Mutating a nanobody against LiaR

The target is the transcriptional regulatory protein LiaR from Enterobacterales.

Target sequence: MSNHSIMLVDEHPLIRHSLKQLIKAAHEFSVVAEVSNGIDVINIANQLKPDIIMMDINISNMYGPEVIRQIRKEGIKSYILILSFSANRIDVYNAIDAGANGYLLKNCELDMLVNSLKSAANGLPVFSNQIHQYLNNRHQYQDPLSSLTKREFEVLREIANGLKNREISKYLFISEETVKVHIRNLLKKLNVRSRLEASLVYMRAK

Starting nanobody, numbered sequentially rather than by an antibody scheme: QVQLVESGGGLVQAEGSLRLSCLVSGDTLILFFMGWYRQAPGKQREFVARIYGFDTTDYADSVRGRFTISKDNSKKTLYLQMGSLQPEDTAVYYCRLEGFKGYWGQGTQVTVSS

All structures and binding outcomes here come from computation, not experiment.

1. What does F33P/E98D do to the starting nanobody? Prediction: a large increase in predicted affinity. In CDR3, Glu98 only grazes the target's Lys77, whereas the shorter Asp98 forms a salt bridge with it. In CDR1, Pro33 rests on target Gly99, where Phe33 lay against target Asn101, and the binder's Phe32 moves from target Ile96 to Tyr79, Asn101 and Gly123. Better charge pairing and a reseated loop may both contribute. This variant becomes the working design.

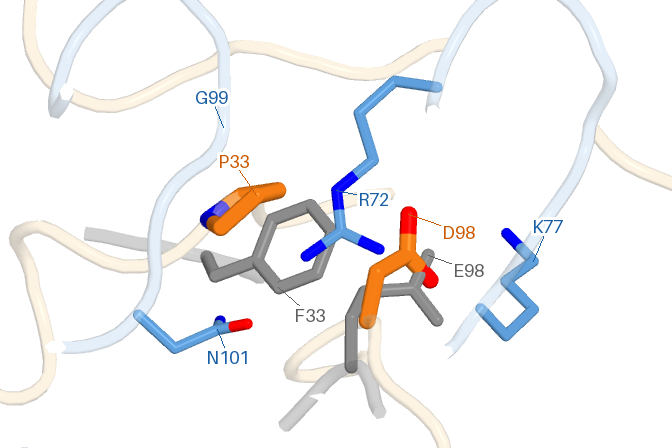
F33P/E98D, with old side chains in gray, new ones in orange, and target Arg72, Lys77, Gly99 and Asn101 in blue. Dashes in these pictures mark polar contacts in a single prediction; the text counts only contacts that most of the models share.

2. How does the working design respond to G53H/F54L? Prediction: binding is expected to be much weaker, so neither mutation is kept. In CDR2, Gly53 skims target Ile96 and Asp97, while Phe54 lies against both of them and against Tyr93, Leu135 and Arg138. The variant cannot be placed reliably on LiaR. Histidine may crowd a tight spot, leucine may cover less surface than the ring, or both.

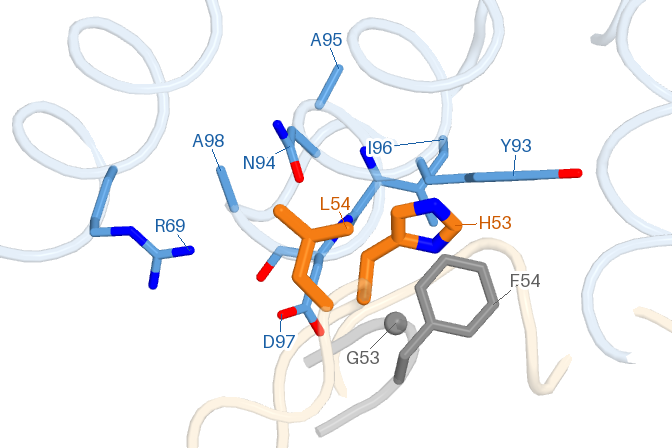
G53H/F54L overlaid on the working design's pose, near target Tyr93, Ile96 and Asp97.

3. What follows from G53T/K101S? Prediction: the effect is strongly negative, and the model finds no dependable binding position. The binder's Phe54 is retained this time, which casts suspicion on the branched threonine replacing glycine. However, serine also replaces Lys101, which leans on target Asn122, so the cause is not isolated. The working design stands.

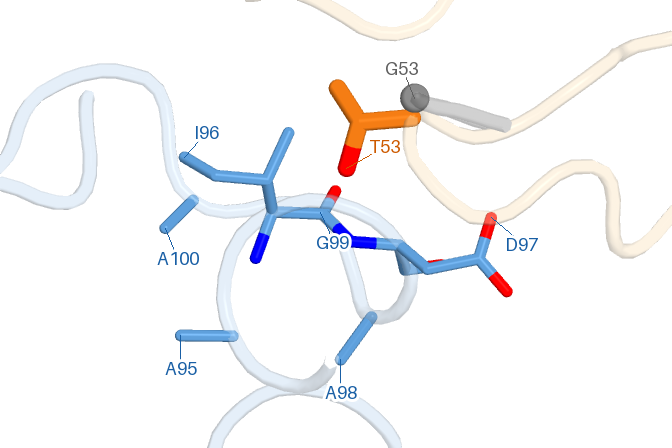
G53T overlaid on the working design's pose, beside target Ile96, Asp97 and Ala98.

4. How does G53D/F54L fare? Prediction: modelled affinity decreases sharply, and the pair is dropped. There is no trustworthy complex to inspect. Aspartate would bring both bulk and negative charge next to target Asp97, while the binder again gives up the broad aromatic contact of Phe54.

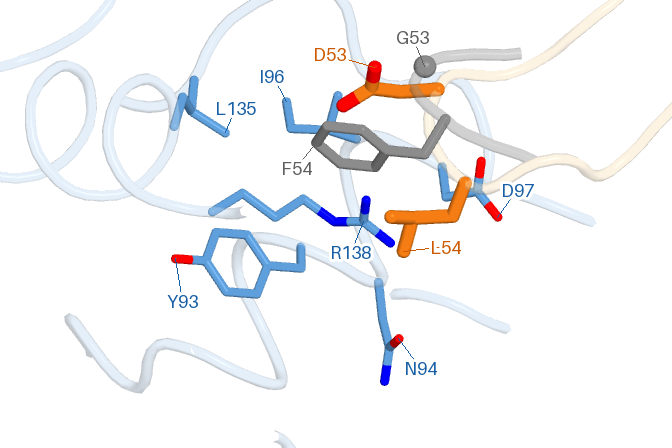
G53D/F54L overlaid on the working design's pose, with target Tyr93, Asp97, Leu135 and Arg138.

5. What is the effect of F32M/D55G? Prediction: the variant is expected to be a stronger binder. Met32 keeps the contacts Phe32 had with target Asn101 and Pro125 but releases Tyr79, Gly123 and Leu124. Gly55 loses a salt bridge to target Arg138 while preserving a backbone hydrogen bond to target Asp97. Elsewhere, the binder's Tyr37 gains a hydrogen bond to target Lys77, and its Tyr103 settles against target Asn122. A flexible methionine, or one less acid near target Asp97, may let the interface seat better. Both mutations join the working design.

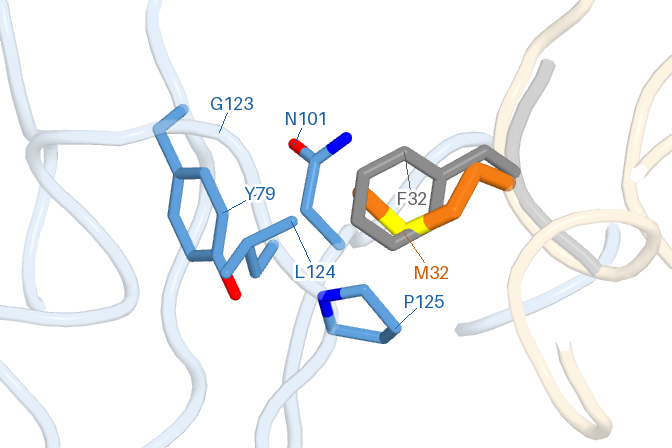
F32M among target Tyr79, Asn101, Gly123, Leu124 and Pro125.

6. Where does T28N/M32L leave binding? Prediction: computed affinity is essentially unchanged. Like Thr28, the binder's Asn28 lies on target Pro125 and Phe127, and it swaps packing against His132 for a hydrogen bond. Leu32 meets target Asn101 and Pro125 just as methionine does, suggesting that either medium-sized hydrophobic residue serves. The working design retains Thr28 and Met32.

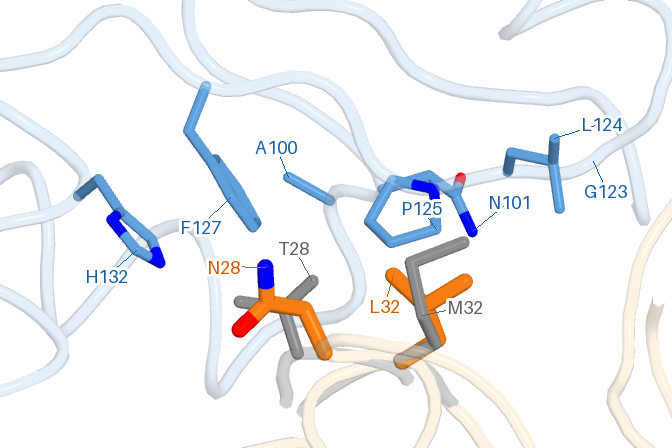
T28N/M32L with target Asn101, Pro125, Phe127 and His132.

7. What happens with L31V/G53D? Prediction: the pair is expected to impair binding severely and is set aside. The variant's placement is uncertain. Valine might fall short of target Leu135, which the binder's Leu31 reaches, but the feature shared with steps 2 to 4 is the loss of the binder's Gly53.

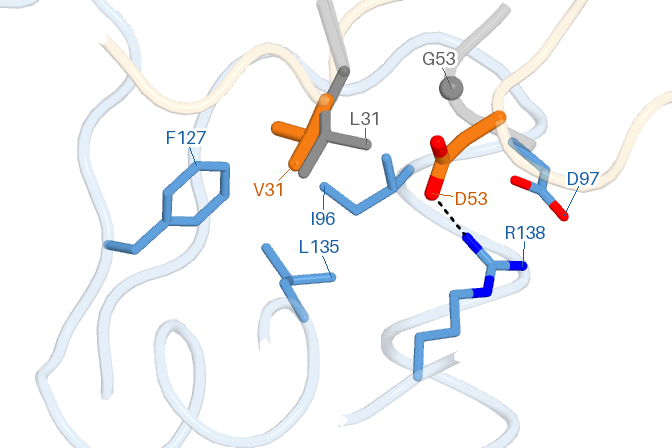
L31V/G53D near target Ile96, Asp97 and Leu135.

8. How does G53R/D98E compare with the working design? Prediction: it is expected to be a far weaker binder. Arg53 reaches target Ile96 and Leu135, but the nanobody shifts, and CDR1 loses contacts with target Pro125, Phe127 and His132. Glu98 touches target Arg72 and makes a backbone hydrogen bond with target Asn101, in place of the salt bridge to Lys77. The new contacts apparently cannot repay those lost, and neither mutation is kept.

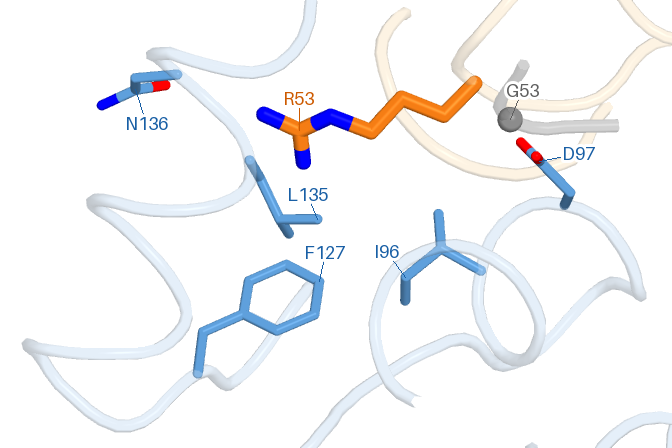
G53R with target Ile96, Asp97, Phe127 and Leu135.

9. What does R50S/Y103A do? Prediction: a large decrease in computed affinity. Replacing the binder's Arg50 removes a positive charge near target Lys77, but serine finds no lasting partner. Ala103 forfeits the tyrosine's packing on target Asn122 and its hydrogen bond to that residue's backbone. CDR3 gains other polar contacts, while the binder's Thr28 and Gly55 lose some of theirs. Any relief from repulsion seems outweighed, and the working design stays as it is.

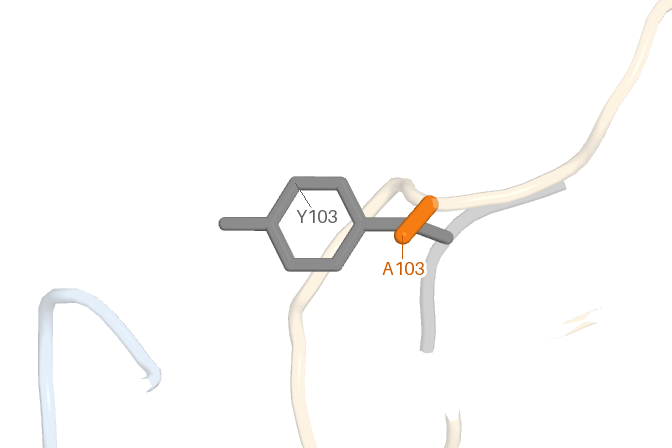
Y103A, with the earlier binder overlaid on the new pose and no target residue near enough to draw.

10. What comes of T28G/K101R? Prediction: the effect is about neutral. Gly28 gives up threonine's packing on target Phe127 and His132 and only brushes Pro125. Arg101 loses lysine's hydrogen bond to target Asn122 and makes only glancing contact. The contacts do not explain why these losses cost so little, though neither old side chain appears essential. The pair is not adopted.

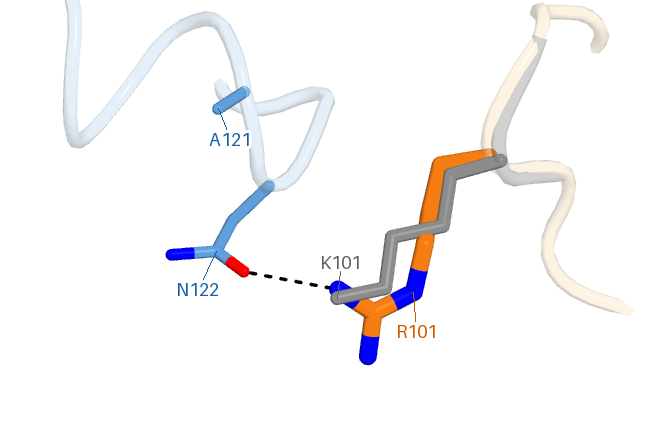
K101R beside target Ala121 and Asn122.

11. How does M32V/G53N affect binding? Prediction: modelled affinity decreases greatly, with no convincing arrangement of the complex, and the variant is discarded. Valine may be too short to replace methionine against target Asn101 and Pro125. Asparagine can often adopt glycine-like backbone angles, so if binder position 53 is responsible, lack of room may be the problem.

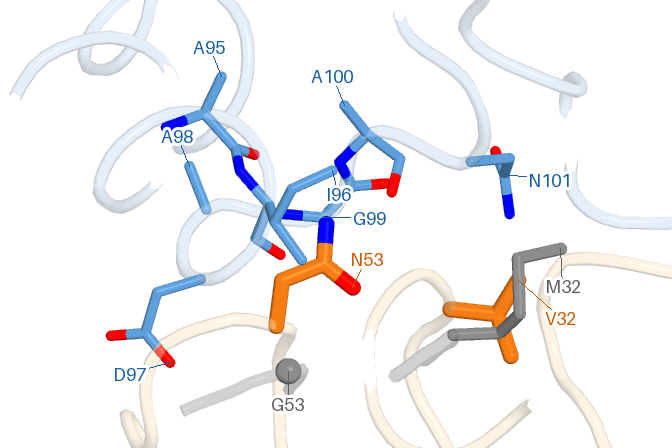
M32V/G53N overlaid on the working design's pose, near target Ile96, Asp97 and Asn101.

12. What is the result of L97D/F100M in CDR3? Prediction: the computed effect is strongly negative, and no reliable pose emerges. The binder's Leu97 hardly reaches target Gly123, but a charge there could disturb the loop or be costly to bury. Methionine also replaces a ring that rests on target Asp51, Tyr79 and Ala121. This step cannot separate the two mutations, and both are dropped.

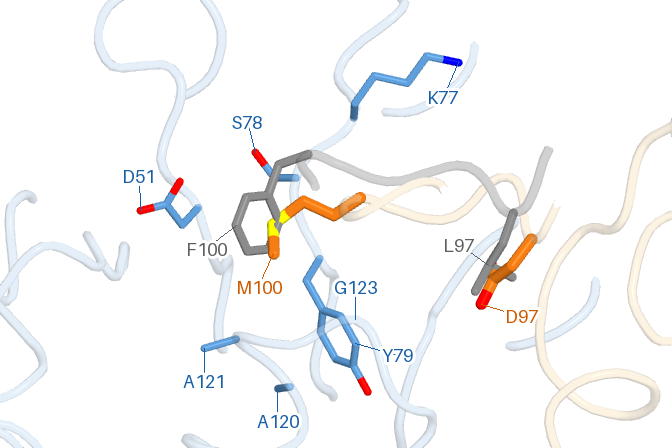
L97D/F100M with target Asp51, Tyr79, Ala121 and Gly123.

13. What about Y52F/D98N? Prediction: these mutations are expected to impair binding greatly. Phe52 covers the same target residues as tyrosine: Arg72, Asp97, Ala98 and Gly99. The binder's neutral Asn98, however, cannot form the salt bridge to target Lys77. Its Tyr37 also loses hold of that lysine, and its Thr28 leaves target Phe127 and His132. The missing charge is the likelier cause, although the missing hydroxyl may matter too. The working design is unchanged.

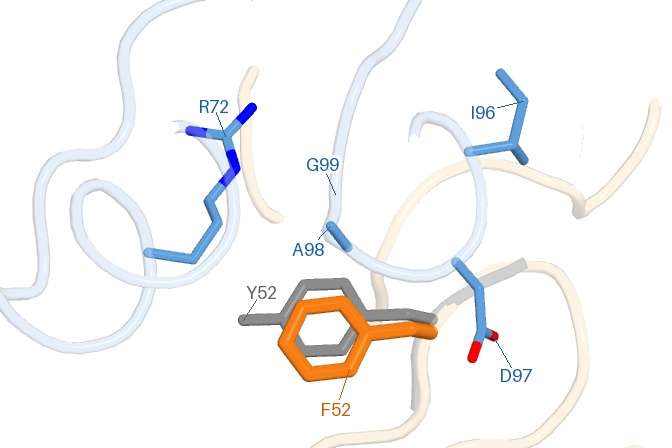
Y52F against target Arg72, Asp97, Ala98 and Gly99.

14. How does L29I/F54L turn out? Prediction: the variant is expected to bind much more weakly and is not kept. Ile29 preserves the contact with target Pro125. Leu54 still meets target Tyr93, Asp97 and Arg138, adding a backbone hydrogen bond with the last, but no longer reaches Ile96 or Leu135. The binder's Lys101 also loses its hydrogen bond to target Asn122. With the binder's Gly53 intact, the lost hydrophobic coverage at position 54 is the most plausible explanation.

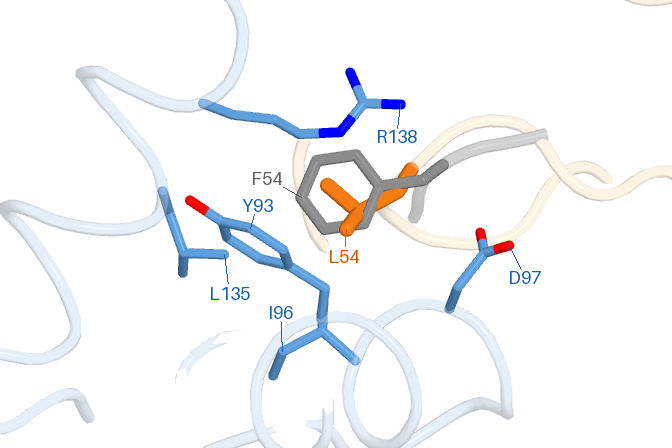
F54L among target Tyr93, Ile96, Asp97, Leu135 and Arg138.

15. What does T28L/K101P bring? Prediction: computed affinity increases. Leu28 contacts target Pro125, Phe127 and His132 as threonine did, but offers these rings more nonpolar surface. Pro101 stays against target Asn122 without lysine's hydrogen bond and may stiffen CDR3, where Phe100 gains a contact with target Ser78. Either mutation could be responsible, and both enter the working design.

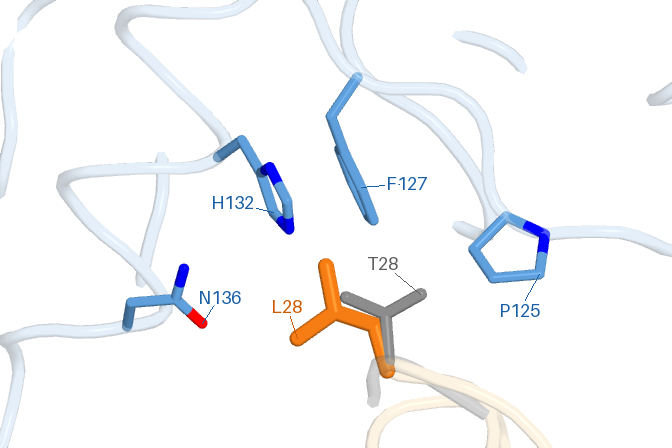
T28L against target Pro125, Phe127 and His132.

16. How does the working design respond to M32W/P101I? Prediction: the effect is large and negative, so the pair is rejected. Trp32 adds contacts with target Tyr79, Gly123 and Leu124 and a hydrogen bond to the backbone of target Asn101, but leaves Phe127. The binder's Ile101 still touches target Asn122, while its Tyr103 stops packing there. The contacts alone do not explain the drop. The bulky indole may strain the fit, or CDR3 may suit isoleucine poorly.

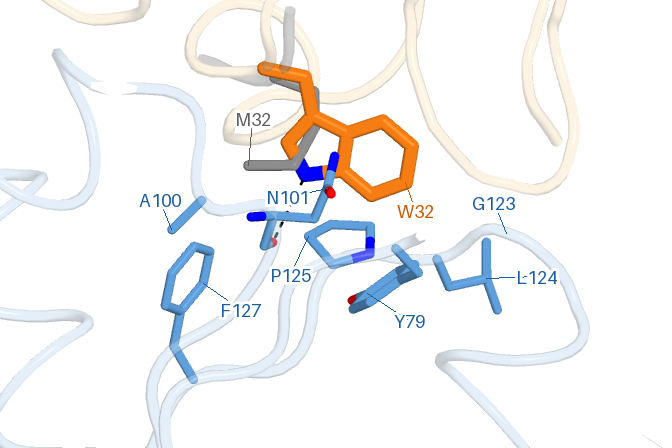
M32W among target Tyr79, Asn101, Gly123, Leu124 and Pro125.

17. What follows from L29Q/F100G? Prediction: modelled affinity holds about level. Gln29 rests on target Pro125 as leucine does. Gly100 sheds the ring's contacts with target Asp51, Ser78, Tyr79 and Ala121 but keeps the main-chain hydrogen bond to target Lys77. New contacts from the binder's Asp98 and Pro101 may compensate. The ring thus looks dispensable, which points toward L97D as the trouble in step 12. Neither mutation is carried forward.

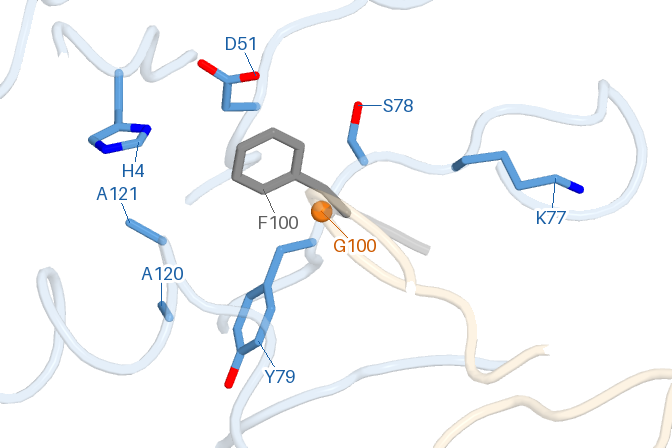
F100G with target Asp51, Lys77, Ser78, Tyr79 and Ala121.

The best design overall is the working design from step 15. It carries T28L/F32M/F33P/D55G/E98D/K101P and is predicted to bind far more strongly than the starting nanobody.

Final sequence: QVQLVESGGGLVQAEGSLRLSCLVSGDLLILMPMGWYRQAPGKQREFVARIYGFGTTDYADSVRGRFTISKDNSKKTLYLQMGSLQPEDTAVYYCRLDGFPGYWGQGTQVTVSS

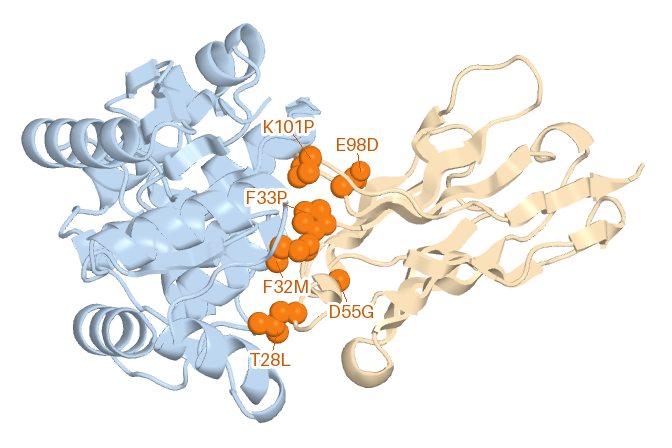
The final complex, with LiaR in pale blue, the nanobody in pale orange and the side chains that differ from the start as orange spheres.

What does LiaR want from a binder? Because the mutations come in pairs, each position's role is an inference. In CDR2, the predictions favor Gly53 beside target Ile96 and Asp97, and an aromatic Phe54 spanning the patch from target Tyr93 to Leu135. In CDR3, they favor the short, charged Asp98 paired with target Lys77, with support from the binder's Tyr37. In CDR1, they favor Pro33, methionine or leucine at position 32, and possibly leucine at 28 against target Pro125, Phe127 and His132. Binder positions 28, 29, 100 and 101 tolerate some quite different side chains.

The predictions argue against every side chain tried at binder position 53, leucine at 54, and glutamate or asparagine at 98. With less certainty, they discourage tryptophan at 32, an acid at 97, and removing the binder's Arg50 and Tyr103 together. They favor preserving the close CDR2 fit and the salt bridge to target Lys77 over simply adding contacts.